# Editing a nanobody against bacterial NADH dehydrogenase

Target, bacterial NADH dehydrogenase (possibly a single domain): MSSRFAFLSEAGMDRSSLIKGLQLVQKKEGFISDEAISAVAGHFAMSEAEVEGVVSFYAQFKRNKPGKYQLSVCDGTACHIKGSSLIQEWISMELGIRPGETDTDALFSLETVACLGCCSLAPVMSINGKVFGKLDRKGTIKILKDYRKNG

Starting nanobody, numbered sequentially like the target: QVQLVESGGGSVQPGGSLRLSCVVSGYSISTARLGWFRQVPGKGLEWVSGINNIRNGIYYADSVKGRFTISQDNAKNTVYLQMNSLKPEDTAMYYCAATIYDYSRGRYVLYWGKGTQVTVSS

Predicted structure:
Amino acid sequence: MSSRFAFLSEAGMDRSSLIKGLQLVQKKEGFISDEAISAVAGHFAMSEAEVEGVVSFYAQFKRNKPGKYQLSVCDGTACHIKGSSLIQEWISMELGIRPGETDTDALFSLETVACLGCCSLAPVMSINGKVFGKLDRKGTIKILKDYRKNG
Amino acid sequence: QVQLVESGGGSVQPGGSLRLSCVVSGYSISTARLGWFRQVPGKGLEWVSGINNIRNGIYYADSVKGRFTISQDNAKNTVYLQMNSLKPEDTAMYYCAATIYDYSRGRYVLYWGKGTQVTVSS
Repeated sequence: MSSRFAFLSEAGMDRSSLIKGLQLVQKKEGFISDEAISAVAGHFAMSEAEVEGVVSFYAQFKRNKPGKYQLSVCDGTACHIKGSSLIQEWISMELGIRPGETDTDALFSLETVACLGCCSLAPVMSINGKVFGKLDRKGTIKILKDYRKNG
Repeated sequence: QVQLVESGGGSVQPGGSLRLSCVVSGYSISTARLGWFRQVPGKGLEWVSGINNIRNGIYYADSVKGRFTISQDNAKNTVYLQMNSLKPEDTAMYYCAATIYDYSRGRYVLYWGKGTQVTVSS
């Protein structure tokens, strides 16, 4: 086990402390890397598959590092009435991720927020703070593809 | 409102089989993170198995791998746990759980069923 994960001893060695160990990894590294899965599995004497299963169930654990582009979609009542849930689905389908997740290339992270302060422009999303309003499906997908091209 | 209701528990002899069911209402399981947990009285919850529908992953605890099979029926909005080759140490209260995106709260929320008892003894 590398010194990178020596902090796992703070959670103890008992399998009952698996969640504590994963929380320490999430806090220190911002996500649960493949290397972290291996280290946690070794530390608690578990298979990587079992550790992966636990990580996959709890939403607090992120398997991918934060993306270069942070997407935020408003889910407040006014935005919801104007179709913010449709925007979330279009983004999820295009990127293959749900709110709270980052794509496998660590390019995009998706989250929902209560209010972007731009409800009159709904449906709205922001990317790294830049606001895009009055979105339809075609426009939303084009913006995402443009950002994907620019890496 | 999201609700999870387990059924299918009971008493069996070692080596026997049971199939647990968990009917979910108020949310489509096709996009949920689904799991089964178990608890022996006086001990903590133990994760048993799960399906992550977001990443299409199916997972098992080492103690049940090869003996238990998790599955789902999206048309019935139901999650199953087929439990074969049961052992006395599998005796526990079994809980269905789901991590579901709650649009009114803007975040994932963890929901639990009431549990169903599985007893494996001679």

Every structure and every effect on binding described here comes from computation, not experiment.

## The CDR1 and CDR3 loops

The first step is T31Y+T99Q+Y103M. The binder's T31 grazes target R98, T99 hydrogen-bonds to the backbone of target F57, and Y103 rests on target Q88. What do these edits do to predicted affinity?

They raise it, and this design becomes the parent for the next step. The binder shifts, bringing Y31 against target D75, T77 and A114, with a hydrogen bond to T77. Q99 bonds to the backbone of target A59, and M103 meets target C115 and L116, plausibly good company for a flexible, nonpolar side chain. No one edit can claim the gain.

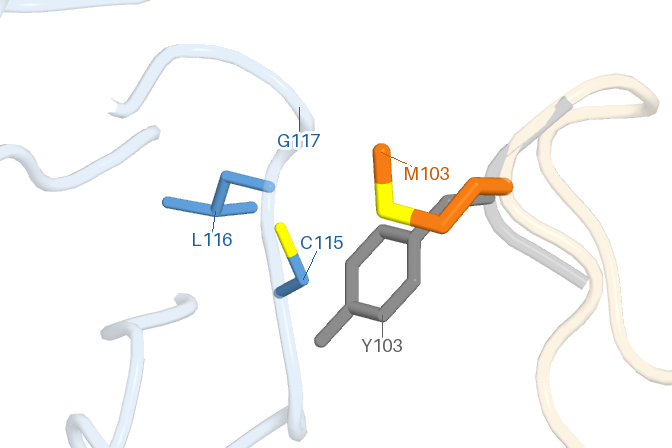
Y103M near target C115, L116 and G117, with the old binder laid onto the new pose, the old side chain gray, the new one orange and target residues blue. Dashes in these pictures mark polar contacts in a single prediction; the discussion ignores those that don't recur across predictions.

The binder's I100 has no lasting contact with the target. Any predicted binding penalty from I100G?

None; it's a bonus, and the edit is kept. G100 only brushes target A114, but its neighbor Y101 gains a backbone-to-backbone hydrogen bond with A114 and a contact with target S72. Glycine's small size and flexibility probably let the loop settle closer.

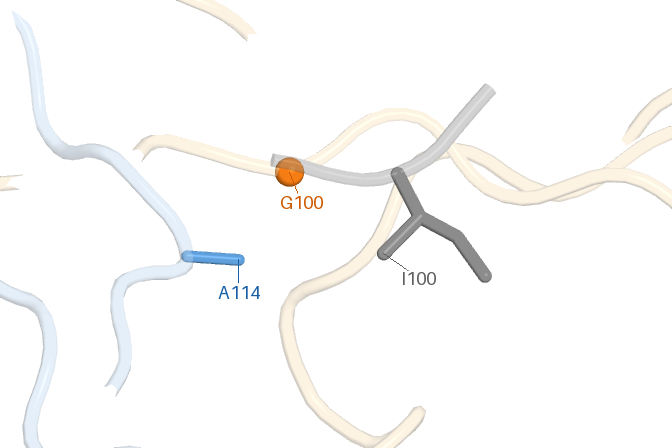
I100G beside target A114.

## CDR2 and the middle of CDR3

Next comes N52Y+Y101W+R105Q. The binder's N52 hydrogen-bonds to the side chain and backbone of target S56. Y101 lies against target S72, V113 and C115 and bonds to A114 and S126, while R105 skims target G129. Tighter or looser binding in the prediction?

Looser, so the parent stays. Y52 touches target S56 without hydrogen-bonding to it. W101 adds a backbone bond to target L116 but loses the S126 bond, and Q105 remains peripheral. The larger rings may not repay the lost polar contacts.

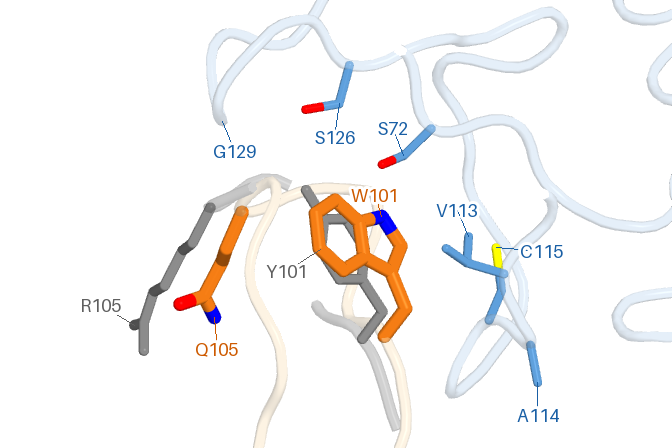
Y101W and R105Q with target S72, V113, A114, C115, S126 and G129.

N52L+I54L+R55F+Y59F again replaces the binder's partner for target S56. I54 sits loosely by target T112, R55 by target R63 and N64, and Y59 covers target E52, G53 and S56. Would this variant be expected to bind less well than the parent?

Yes, far less well, and it is dropped. No reliable bound arrangement emerges, so there are no new contacts to read. Leucine cannot reproduce N52's side-chain hydrogen bonds, which may contribute, but any of the edits could be responsible.

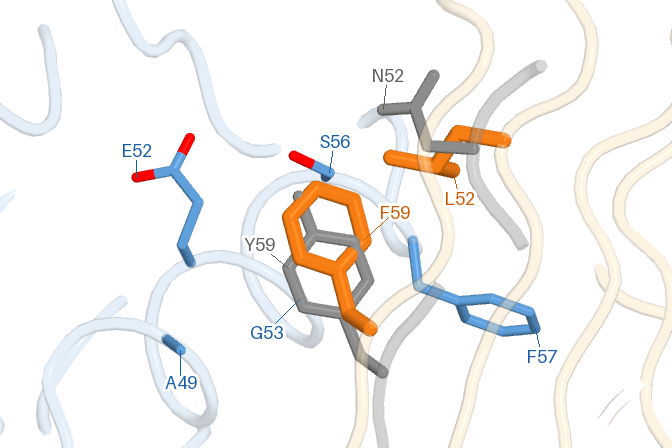
Y59F and N52L with target A49, E52, G53, S56 and F57.

## The loop flanks, near target F57 and L116

In Y27S+Y108D+V109I+L110I, the binder gives up Y27, which touches target A114 and L116 and bonds to the A114 backbone. Y108 contacts target A59 and bonds to K62 and E111, V109 has no stable partner, and L110 leans on target F57. Is the modelled effect on affinity enhancing, neutral or detrimental?

Enhancing, and this becomes the parent. S27 keeps target L116 and bonds to the backbone of G117. D108 retains only the target A59 contact, and I109 still has no partner. I110 reaches both target F57 and Y58, and Q99 now touches F57 too. A closer fit around these aromatic rings may outweigh Y108's lost bonds, though the edits are not separated.

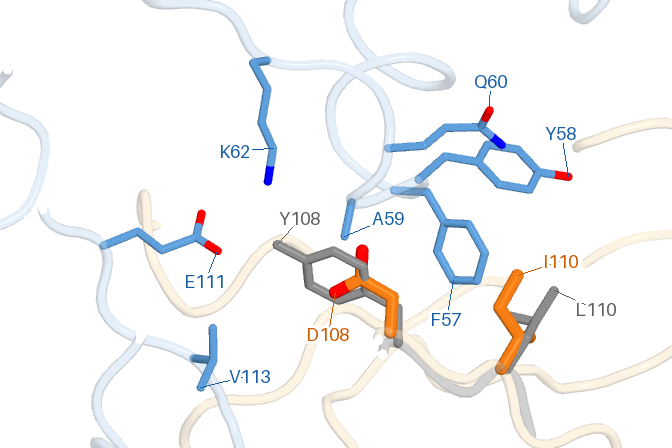
Y108D and L110I with target F57, Y58, A59, K62 and E111.

The binder's S27 and Y111 both touch target L116, A97 meets target F57, and M103 nestles among target C74, C115 and V124. What does S27F+A97S+M103I+Y111D do to computed affinity?

It lowers it, and the parent stands. S97 keeps target F57, but F27 loses the bond to target G117, I103 misses target C74, and D111 nearly lets go of L116. Aspartate is a poor partner for leucine, and branched isoleucine may lack methionine's reach. New contacts elsewhere apparently do not compensate.

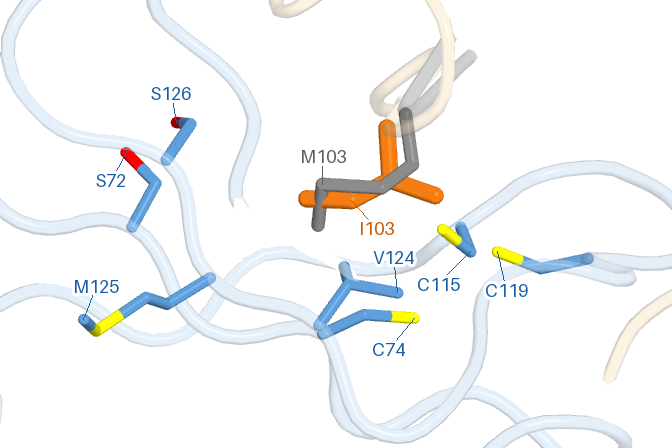
M103I with target C74, C115 and V124 among the surrounding residues.

## Positions along CDR1 and CDR3

The binder's S28 lies at the fringe of target T77 and L116. Any penalty predicted for S28T?

None, and no bonus either, so S28 stays. T28 makes firmer contact with target T77, presumably through its extra methyl group, but this seems too small an addition to matter.

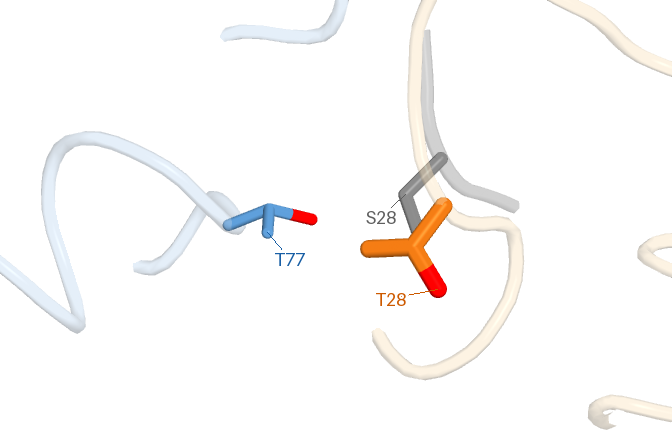
S28T beside target T77.

In the parent, the binder's Y31 rests against target D75. Is modelled binding tighter or looser after Y31F?

Much looser, and the edit is discarded. F31 holds no lasting contact. The binder's V2 and S27 also lose target L116, and N52 loses its bond to the side chain of target S56. Only a hydroxyl has been removed, so that group likely helps seat the loop on this polar patch. It is not clear how: the hydrogen bond to target T77 seen in the first step is not evident in this parent.

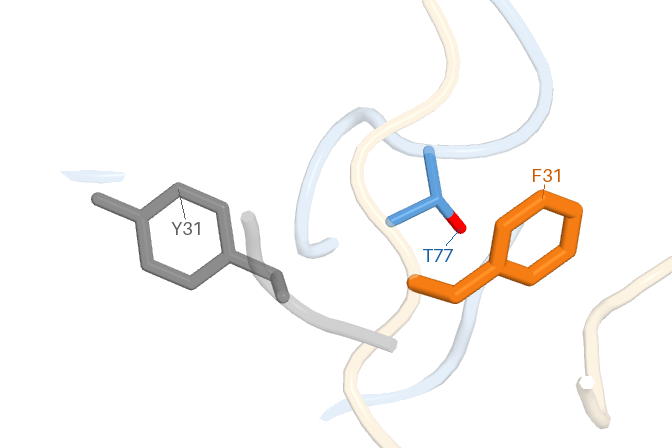
Y31F near target T77, with the old binder laid onto the new pose.

S27H+G100I+M103I+D108Y replaces the binder's S27 at target L116 and G117, G100 near target A114 and L116, M103 at target C74, C115 and V124, and D108 at target A59. Would it be predicted to bind less well than the parent?

Yes, less well, so it is set aside. Y108 keeps target A59, but H27, I100 and I103 find no stable partners. Y101 loses its backbone bond to target A114, the one that arrived with G100. That fits the idea that a side chain at 100 hinders the loop, although the other edits may share the blame.

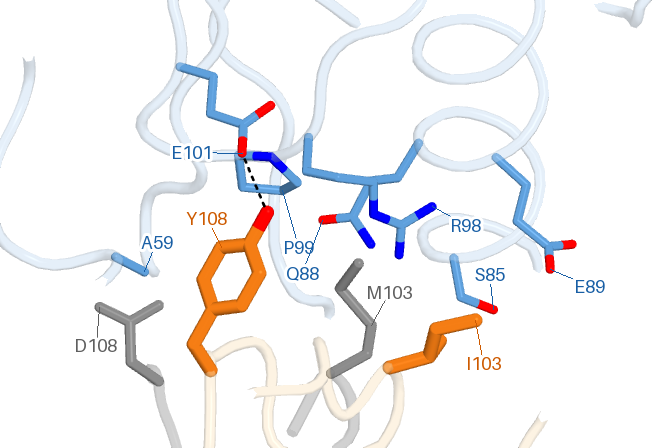
M103I and D108Y with target A59, Q88, R98 and P99 among the residues drawn, and the old binder laid onto the new pose.

The binder's R105 only skirts target G129 and V131. How does the prediction class R105L: enhancing, neutral or detrimental?

Neutral, and the parent is retained. L105 stays at the edge of target G129, while M103 loses target C74 with no evident cost. The positive charge at 105 appears to contribute little.

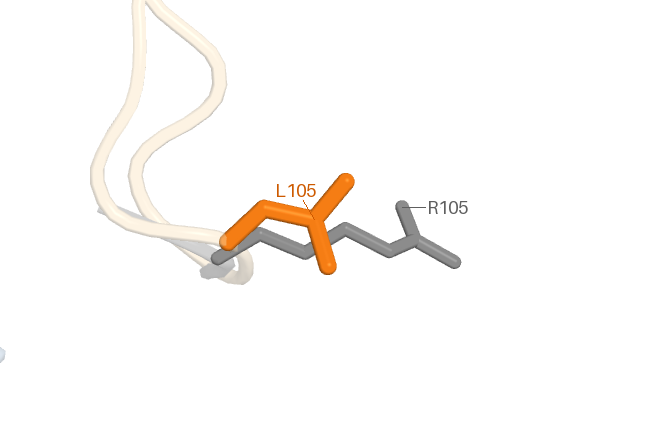
R105L, with no target residue close enough to be drawn.

The binder's L34 makes glancing contact with target F57. What does L34F do to expected affinity?

It lowers it, so L34 remains. F34 is no more engaged with target F57, and Y101 even gains a close contact with target S126. The contacts do not explain the loss.

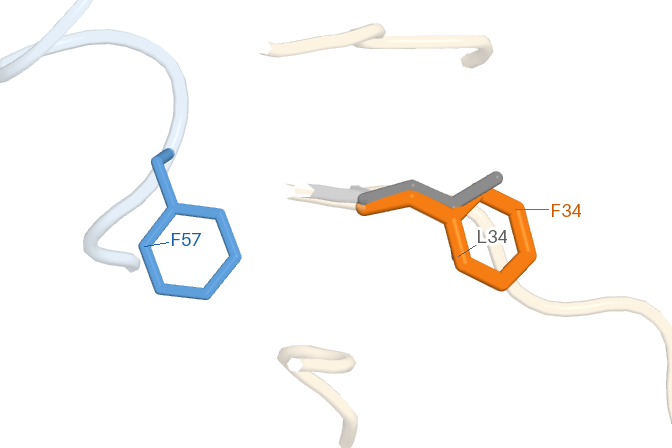
L34F beside target F57.

R105I returns to the binder arginine at the margin of target G129 and V131. Any computed binding penalty?

No penalty and no bonus, and the parent is unchanged. I105 is just as marginal, and Y31's added contacts with target G76 and H80 bring no net benefit. As with leucine, the position seems too far out for its chemistry to count.

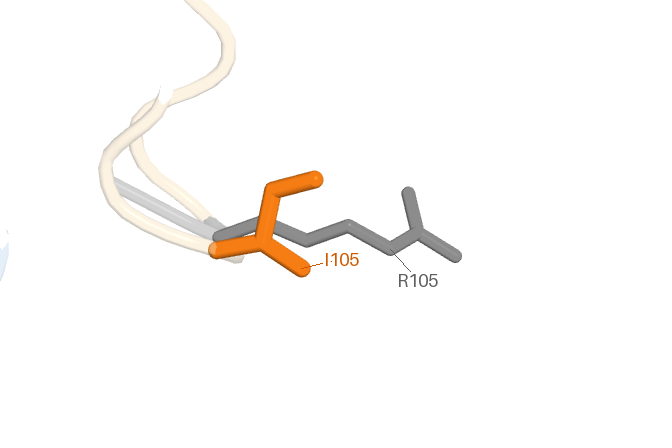
R105I, with no target residue near enough to be shown.

## Around target A59, C115 and V124

S27Y+Q99T+M103Y restores starting residues to the binder. In the parent, S27 holds target L116 and G117, Q99 touches target F57 and bonds to the A59 backbone, and M103 sits by target C74, C115 and V124. Is predicted binding tighter or looser?

Far looser, and the variant is dropped. The binder shifts, with Y27 moving to target A78 and T99 keeping F57 but losing A59. Y103 lies against target L116 and bonds to S126 and the G129 backbone, while Y101 loses its bond to target A114. New hydrogen bonds seem a poor trade for the parent's seating.

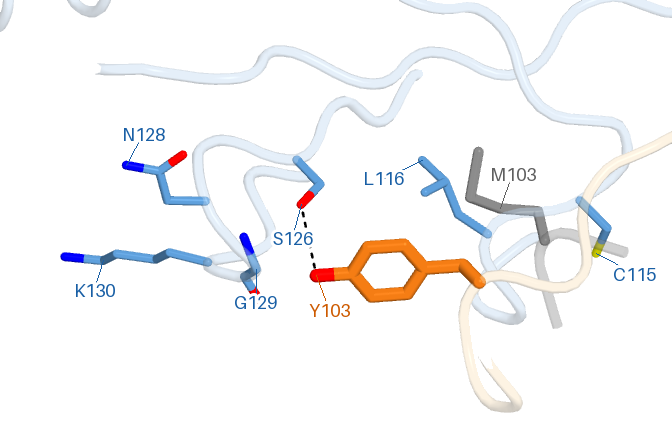
M103Y with target C115, L116, S126 and G129, and the old binder laid onto the new pose.

The binder's L34 grazes target F57, G106 hovers by target G129 and V131, and I110 spans target F57 and Y58. Would L34T+G106F+I110L bind less well than the parent in the model?

Yes, and it is not kept. T34 stays marginal and F106 gains target L121 and V131. However, L110 loses target Y58, Y101 loses its bond to target S126, and M103 loses target C74. The new ring may disturb CDR3, or leucine may fit less well at 110; this step cannot tell.

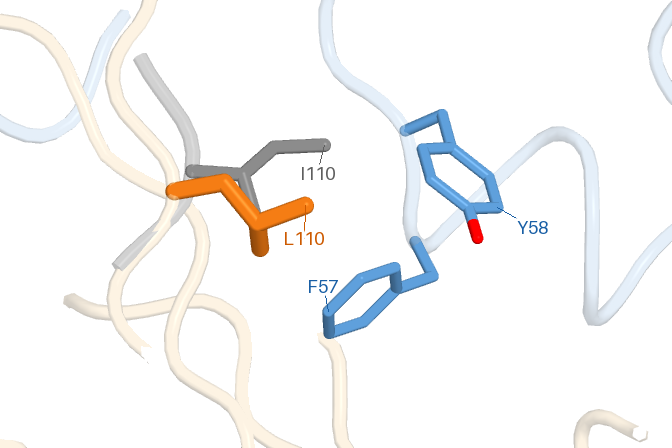
I110L with target F57 and Y58.

S27T+L34K+M103F+Y111F alters the binder's S27 at target L116 and G117, L34 near target F57, M103 at target C74, C115 and V124, and Y111 at target L116. Is the predicted effect enhancing, neutral or detrimental?

Neutral, so the parent stays. T27 bonds to the backbone of target C115, K34 remains marginal, and F111 keeps target L116. F103 retains methionine's partners and adds target V113, C118, M125, S126 and V131. The site appears to accept a nonpolar ring, though any gain may be offset by N52 losing its bond to the target S56 side chain and Q99 losing target F57.

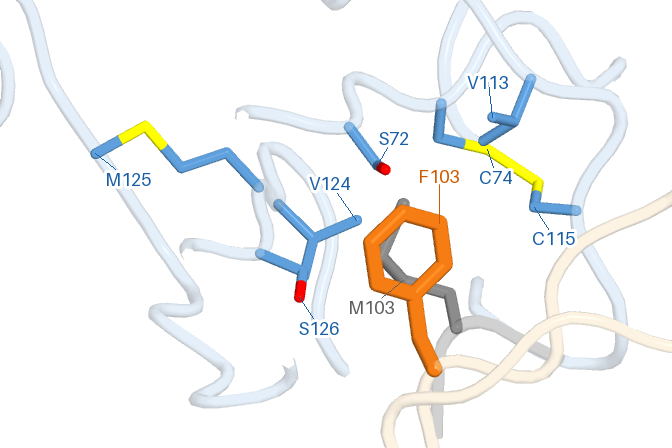
M103F with target C74, V113, C115, V124, M125 and S126.

## The whole interface

The best design overall comes from the fifth step and carries Y27S+T31Y+T99Q+I100G+Y103M+Y108D+V109I+L110I. It is predicted to bind far better than the start, with a confidently modelled interface.

Its sequence: QVQLVESGGGSVQPGGSLRLSCVVSGSSISYARLGWFRQVPGKGLEWVSGINNIRNGIYYADSVKGRFTISQDNAKNTVYLQMNSLKPEDTAMYYCAAQGYDMSRGRDIIYWGKGTQVTVSS

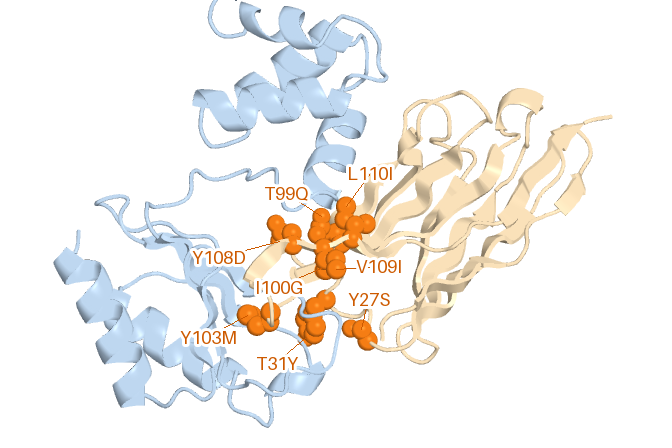
The final complex, with the target pale blue, the binder pale orange and the side chains that differ from the start as orange spheres.

So what does this target want from a binder?

The predictions favor nonpolar cover for target F57 and Y58, supplied by the binder's F37, A97 and I110, with R33 and Q99 alongside and Q99 bonding to the A59 backbone. The binder's W47, Y59, A61 and D62 lie along the neighboring target helix, where N52 hydrogen-bonds to S56.

Around target A114 to G117, they favor glycine at binder position 100, with Y101 bonding to target A114 and S126. The best-supported individual choices are G100 and the tyrosine at 31, hydroxyl included. Grouped edits also suggest a small hydroxyl side chain at 27, methionine or phenylalanine at 103, and an aromatic ring at 111 against target L116.

The edits to avoid are Y31F and L34F, each predicted to weaken binding alone. Replacing N52 with tyrosine or leucine, or M103 with isoleucine or tyrosine, is suspect, though only tested alongside other edits. The substitutions tried alone at binder positions 28 and 105 make little predicted difference.